Mutating a nanobody against a ribosomal subunit interface protein

The surface that the nanobody covers is made up of parts of two helices, the end of a strand and neighboring loops. It belongs to a ribosomal subunit interface protein from unclassified Candidatus Peregrinibacteria, and it combines small hydrophobic patches with many charged side chains. All structures and binding effects described here are computed, and none has been measured.

The target sequence, possibly a single domain of the protein, is: MHLEVVEFGFNLSGLQKEYLEKKITTLTRLLGRINPIDEETLECKINLTRDETKSDLDRYLVRAVLYLPGRRTLEAEVREISPEVGIDRIKDKLEEQIRKLKTRLQEQGRWKKAGSEVIEETE

The starting nanobody is: DVQLVESGGGLVQPGGSLRLSCAASESIAGISTLAWYRQGPGEQRELVAVILDTGFTTYADSVKGRFTISRDNAKNMVYLLMSNLRPEDTAVYYCNRHRGGPWGQGTQVTVSS

The predicted pose of the binder on its target:
Amino acid sequence: MHLEVVEFGFNLSGLQKEYLEKKITTLTRLLGRINPIDEETLECKINLTRDETKSDLDRYLVRAVLYLPGRRTLEAEVREISPEVGIDRIKDKLEEQIRKLKTRLQEQGRWKKAGSEVIEETE
Amino acid sequence: DVQLVESGGGLVQPGGSLRLSCAASESIAGISTLAWYRQGPGEQRELVAVILDTGFTTYADSVKGRFTISRDNAKNMVYLLMSNLRPEDTAVYYCNRHRGGPWGQGTQVTVSS
Repeated sequence: MHLEVVEFGFNLSGLQKEYLEKKITTLTRLLGRINPIDEETLECKINLTRDETKSDLDRYLVRAVLYLPGRRTLEAEVREISPEVGIDRIKDKLEEQIRKLKTRLQEQGRWKKAGSEVIEETE
Repeated sequence: DVQLVESGGGLVQPGGSLRLSCAASESIAGISTLAWYRQGPGEQRELVAVILDTGFTTYADSVKGRFTISRDNAKNMVYLLMSNLRPEDTAVYYCNRHRGGPWGQGTQVTVSS
């Protein structure tokens, strides 16, 4: 997975970057079960903003966009007390969307498998 | 859903300490994020501390340096060690999955001189 991280209003430590990468990389295995995907072709963009106008409980805005084959994107956004907790929640939200996408593709694949082996699109 | 039951609350004097416990009905080893929340009189429930399955912890600024969250996956327990308690820490304390539900009955902590 190609992971792009953009920070606004603070800098992630090396340990925080490792945590982020480890958590987001877990999504590639779930995607591989839906479609044969080369993990190196997956792209995810993460924006993290420290918002000083918010309470400590909502200090960090975390936004993610996961780019999938067929020009699909999955998006999630949360506010959290820390970048790590925010990334954990983002991962959970993206997982939920991937599972819903899997269900939709399986329904299309069952119908399309009468004439095709792999269903990659819903535009 | 895993059921979480809080205990260990009580009446303490300012500057005192208390340990809260949270017993889970099922294994917590698969739960990524566990948290303690509190609700003071006439207030909304608010996050106090979070612990991740990796052991990473974070705290609300109001309790940082005074409270310690921990988890014991083998015993299916979450703990909140509270020290140097203040009257403003008076609340019902709840354990849950972070931003999850449903809520238990909680355990009352009262800090009063």

Residues are numbered sequentially along each chain, without an antibody numbering scheme. Every mutation is in the nanobody, and target residues are identified as such. Each mutant is built on and compared with the template, the best design up to that point.

The first mutant combines T54S and T58Q in CDR2, where Thr54 rests against target Tyr19 and Thr58 against target Ile81 and Ser82. It is predicted to bind far more weakly than the starting design. No reliable binding mode emerges, and the two mutations cannot be judged separately here.

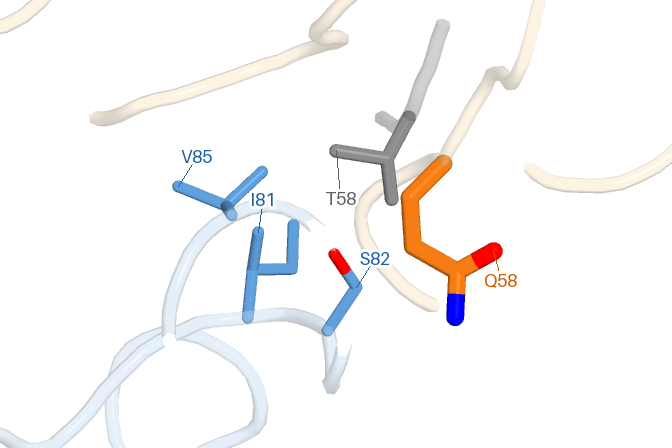
T58Q near target Ile81, Ser82 and Val85, with the old side chain in gray, the new one in orange and target residues in blue. These views use one predicted model apiece and draw its polar contacts as dashes; only those that persist from model to model count as bonds in the text.

T58Q is next paired with T33A, which removes a CDR1 hydroxyl that hydrogen-bonds to target Asp88. This mutant outperforms the template in silico and replaces it. Gln58 keeps the threonine's contacts, while Ala33 hardly reaches target Asp88. Nearby, Leu52 gains contact with that aspartate and Phe56 with target Val85, although Asp53 now lies near the like-charged target Asp88 and Ser32 loses its hydrogen bond to target Lys23. Closer packing of CDR2 may account for the gain.

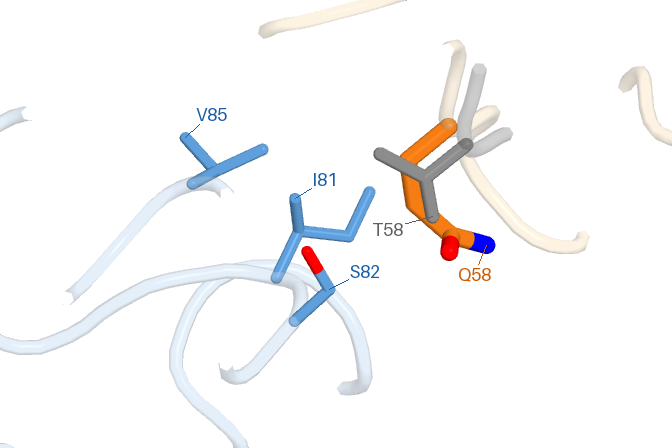
T58Q beside target Ile81, Ser82 and Val85.

On the new template, T54S alone takes a methyl group from the threonine lying against target Tyr19. Predicted binding is essentially unchanged, so the template stays. Ser54 only grazes the ring, suggesting that this contact contributes little. This mutant differs from the first only by T33A, so the alanine appears to make the other two mutations tolerable.

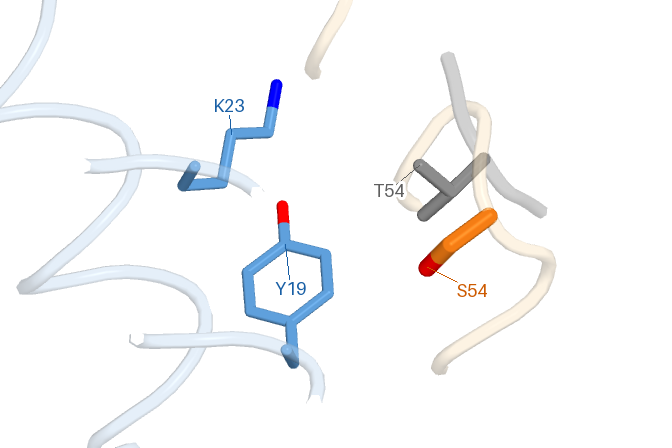
T54S with target Tyr19 and Lys23.

A33L enlarges the alanine just short of target Asp88, while F56M replaces a CDR2 ring that lies across target Ser82, Glu84 and Val85. The pair is computed to be highly unfavorable, with no dependable docked structure. Crowding at position 33 and loss of the flat ring are both plausible causes.

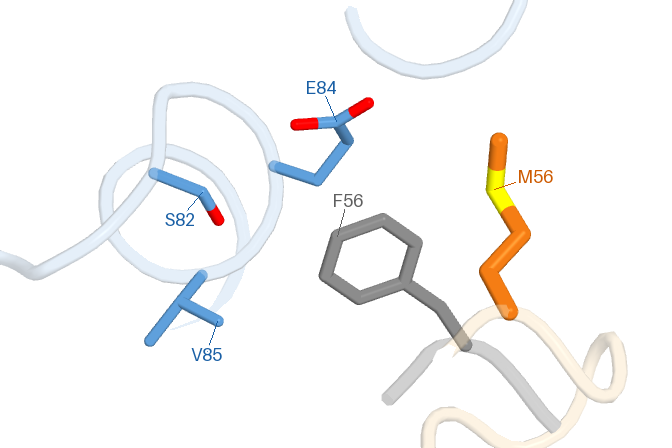
F56M with target Ser82, Glu84 and Val85.

Another mutant joins A33K, again beside target Asp88, to Y59W, at a CDR2 tyrosine that only brushes target Ile81. It underperforms severely in silico and cannot be placed with confidence. Lysine could in principle pair with the aspartate, but there may be too little room for it, or for the tryptophan.

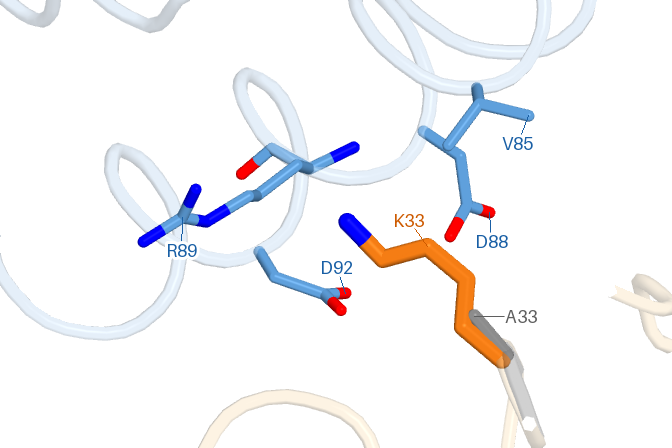
A33K, laid onto the template's pose, with target Val85, Asp88, Arg89 and Asp92.

S32L removes the CDR1 hydroxyl bonded to target Asp88, and the accompanying F56Y adds a hydroxyl to the ring over target Ser82, Glu84 and Val85. Together they are predicted to diminish binding sharply. The complex is too uncertain to interpret, though leucine would put a nonpolar group beside a carboxylate.

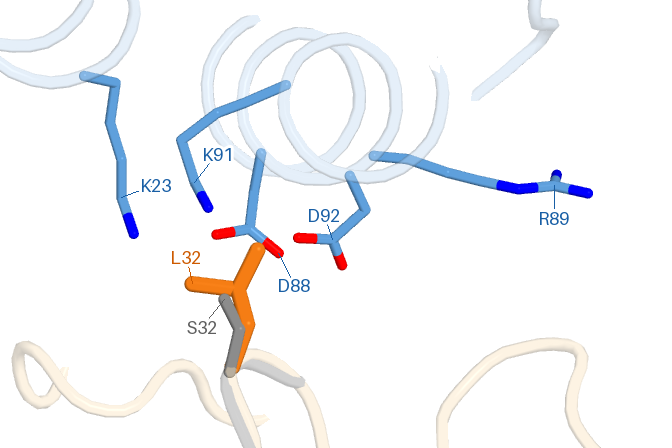
S32L, superimposed on the template's pose, among target Lys23, Asp88, Arg89, Lys91 and Asp92.

S32G, made alone, deletes the side chain that hydrogen-bonds to target Asp88. Much weaker binding is predicted, and no convincing complex forms. Since glycine cannot crowd the site, the loss probably reflects the missing hydroxyl or a looser CDR1 backbone.

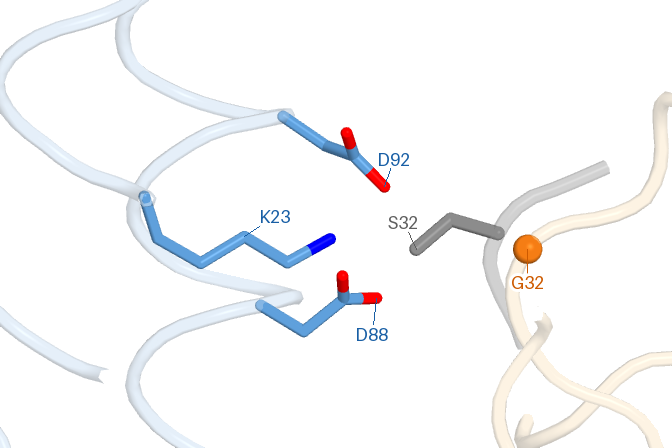
S32G with target Lys23, Asp88 and Asp92.

F56W sets a larger, fused ring system where phenylalanine meets target Ser82, Glu84 and Val85. The mutation is computed to be strongly unfavorable and leaves the binding mode unresolved. Aromatic character is apparently insufficient, and the indole may be too wide for this spot.

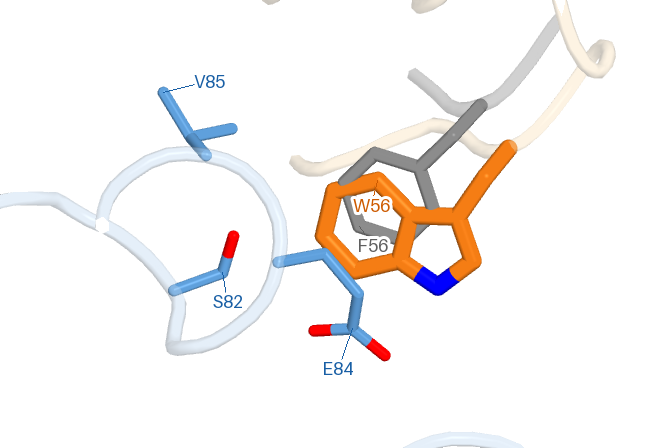
F56W with target Ser82, Glu84 and Val85.

F56Y, now by itself, extends the same phenylalanine by a hydroxyl. It is predicted to boost binding, and the mutant becomes the template. Tyr56 still packs against target Glu84 and Val85 and adds hydrogen bonds to target Ser82 and Glu84. It seems to preserve the fit of the ring while satisfying the polar groups around it. This also points to S32L as the harmful member of the earlier pair.

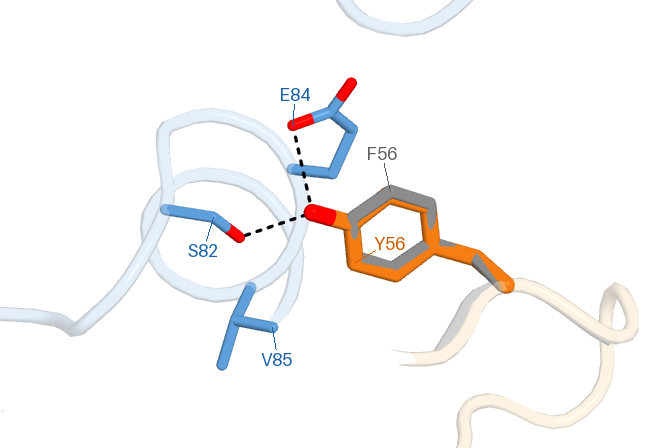
F56Y with target Ser82, Glu84 and Val85.

In CDR3, R99G removes an arginine that forms salt bridges with target Asp58 and Glu80, hydrogen-bonds to the backbone of target Arg79 and presses against the like-charged target Arg89. The mutant is predicted to bind more tightly and is adopted as the template. Gly99 scarcely touches target Arg89, which His98 now packs against. Ser32 regains its bond to target Lys23, while Asp53 loses its salt bridge to that lysine. Attractions disappear along with a likely repulsion, so the contacts alone do not explain the gain.

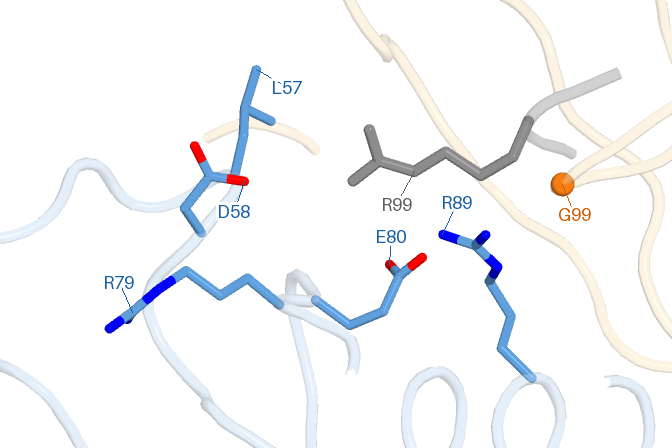
R99G with target Leu57, Asp58, Arg79, Glu80 and Arg89.

Y56L substitutes a branched aliphatic side chain for the tyrosine that packs against and hydrogen-bonds to target Ser82 and Glu84. It underperforms in silico and is set aside. Leu56 retains only the packing on target Glu84. Leu47 gains contact with target Leu57 and Asp53 recovers its salt bridge to target Lys23, but these apparently cannot make up for the ring and its hydroxyl.

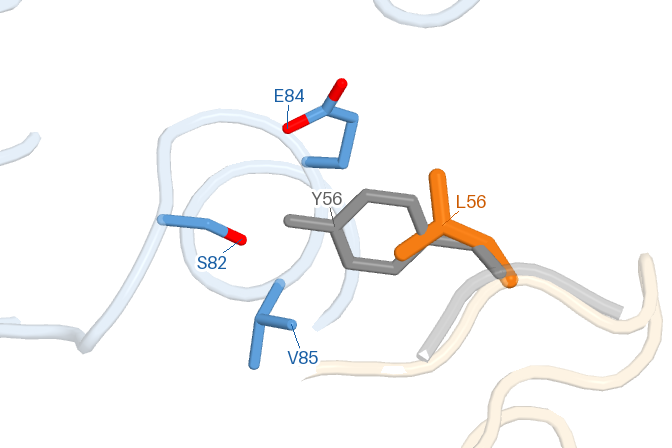
Y56L with target Ser82, Glu84 and Val85.

Y59K puts a positive charge in place of a tyrosine that skims target Asp56 and Ile81. The computed effect is neutral, and the template is kept. Lys59 makes only glancing contact with target Ile81, as expected of a position at the margin of the interface.

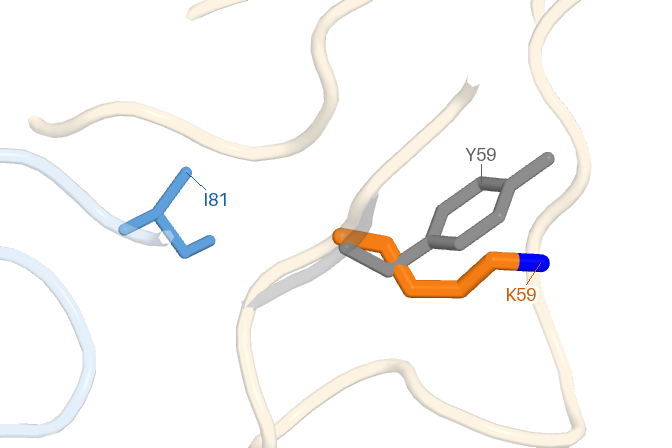
Y59K beside target Ile81.

L52K introduces a charge where a CDR2 leucine packs against target Tyr19 and Glu84. This mutation is predicted to diminish binding greatly, and the nanobody finds no well-defined position. Despite the nearby acid, the site probably needs compact nonpolar packing, and burying an amino group would be costly.

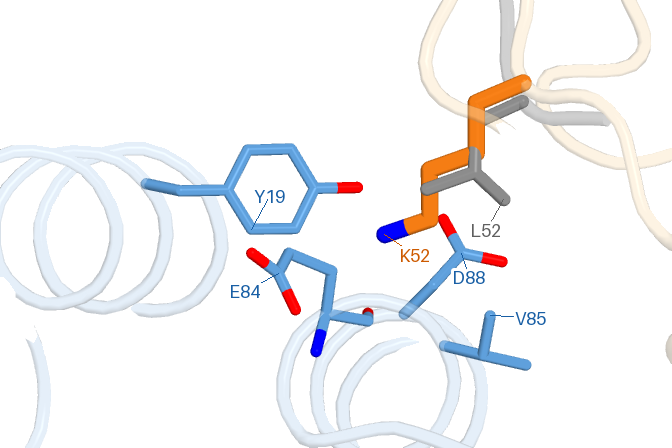
L52K, placed on the template's pose, with target Tyr19, Glu84, Val85 and Asp88.

Y56L returns, removing the tyrosine's bonds to target Ser82 and Glu84, together with H98R, at a CDR3 histidine that hydrogen-bonds to target Glu80 and lies against both it and target Arg89. The combination is computed to be very unfavorable. Y56L alone still gave a defined complex and this mutant does not, so Arg98 likely adds harm, perhaps by bringing positive charge close to target Arg89.

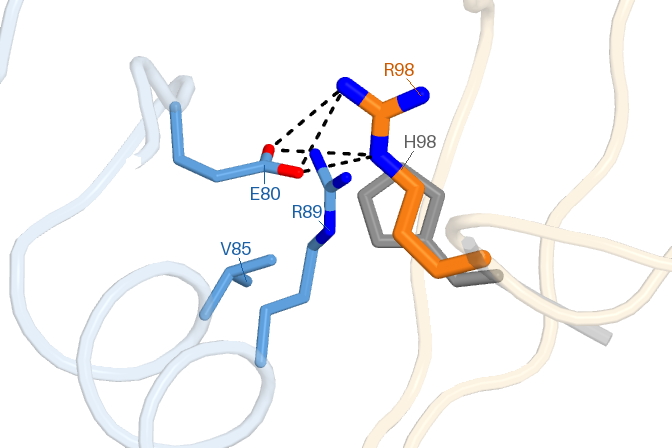
H98R with target Glu80, Val85 and Arg89.

G99A adds a methyl group to the glycine at the edge of target Arg89. The mutant is predicted to bind much more weakly, with no trustworthy model of the complex. The contacts offer no explanation. Arginine was accommodated here earlier and alanine is uncharged like glycine, so neither size nor charge alone accounts for the preference.

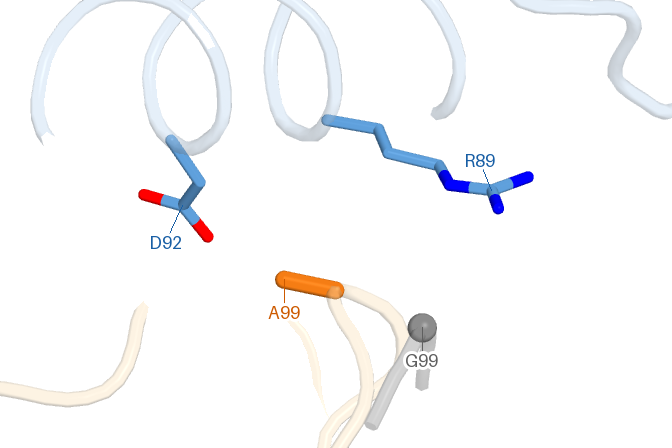
G99A with target Arg89 and Asp92.

S32H and H98Y place larger rings at the serine bonded to target Lys23 and Asp88 and at the histidine that contacts target Glu80 and Arg89. This mutant underperforms by a wide margin in silico and lacks a credible pose. Both new residues can form hydrogen bonds, but perhaps not in the required geometry, and either could be responsible.

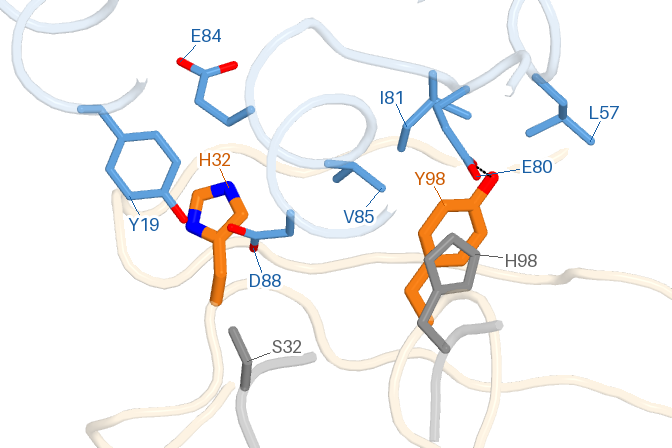
H98Y and S32H with target Tyr19, Leu57, Glu80, Ile81, Glu84, Val85 and Asp88.

Y56R exchanges the tyrosine over target Ser82 and Glu84 for a long, positively charged side chain. A steep fall in binding is predicted, and the docking becomes uncertain. Any attraction to the glutamate seems a poor substitute for a rigid ring.

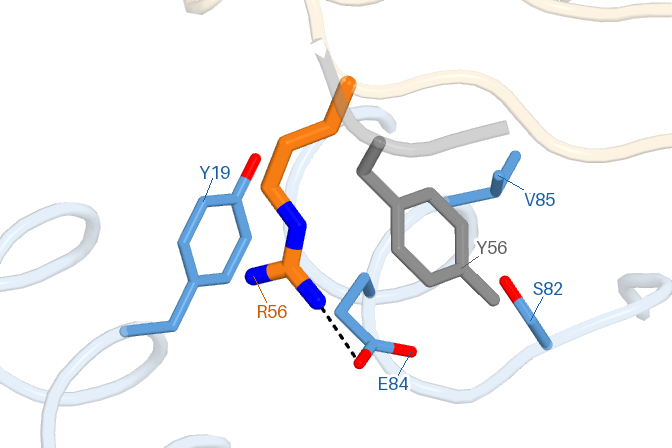
Y56R with target Tyr19, Ser82, Glu84 and Val85.

Y56D brings a short, negative side chain to the same site against target Ser82 and Glu84. It is computed to be markedly unfavorable, with no settled binding mode. Aspartate gives up the ring's packing and probably repels the glutamate as well.

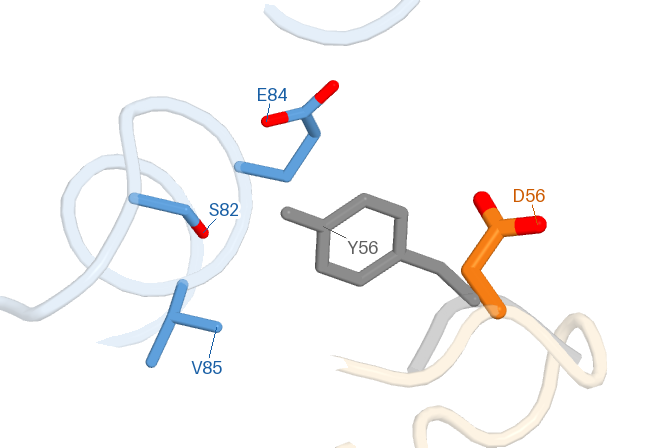
Y56D, overlaid on the template's pose, with target Ser82, Glu84 and Val85.

S32G and H98L together remove the serine's hydrogen bonds to target Lys23 and Asp88 and the histidine's to target Glu80. The mutant is predicted to bind far more weakly and yields no reliable complex. S32G was enough to do this on an earlier template, so little can be concluded about Leu98.

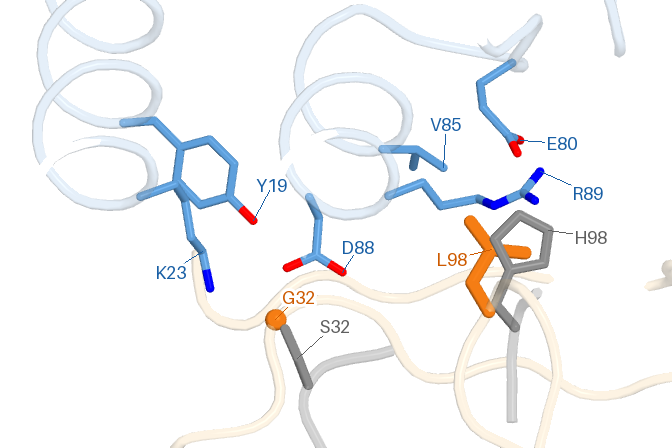
H98L and S32G with target Tyr19, Lys23, Glu80, Val85, Asp88 and Arg89.

The best design overall carries T33A, F56Y, T58Q and R99G. It is predicted to bind much more tightly than the starting nanobody, and its interface is modelled with confidence.

Its sequence is: DVQLVESGGGLVQPGGSLRLSCAASESIAGISALAWYRQGPGEQRELVAVILDTGYTQYADSVKGRFTISRDNAKNMVYLLMSNLRPEDTAVYYCNRHGGGPWGQGTQVTVSS

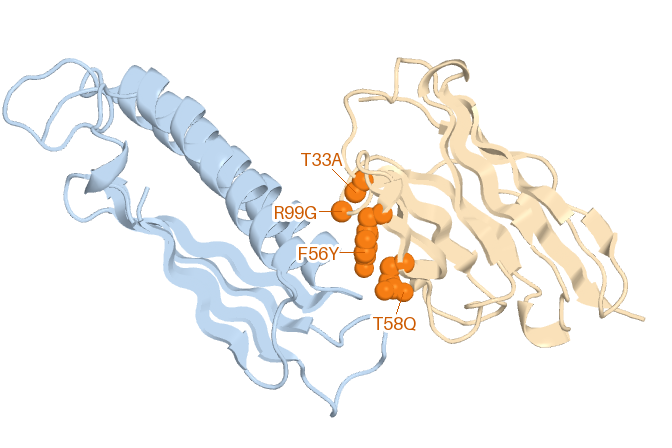
The final complex, with the target in pale blue, the nanobody in pale orange and the side chains that differ from the start as orange spheres.

Against this target, the predictions favor a small hydroxyl-bearing residue at binder position 32, where serine bonds to target Lys23 and Asp88, and a nonpolar leucine at 52 against target Tyr19 and Glu84. At 56 they favor a single aromatic ring, preferably tyrosine, whose hydroxyl can engage target Ser82 and Glu84. In CDR3 they favor glycine at 99 and keeping His98 against target Glu80 and Arg89, although that histidine was only ever changed alongside other residues. Alanine at 33 and glutamine at 58 are favored as a pair. Leu47 and Gln58 cover target Ile81, Val50 covers target Val85, and Glu46 and Asp61 meet target Leu57 and Asp56, though the framework residues and Val50 were never varied. Serine at 54 and lysine at 59 are tolerated without computed benefit.

The predictions argue against replacing Ser32, against tryptophan, leucine or charged residues at 56, against alanine at 99 and, less certainly, against long side chains at 33. Although the surface is rich in acidic residues, no added lysine or arginine improves predicted binding, and close fit with well-placed neutral hydrogen bonds appears to serve it better.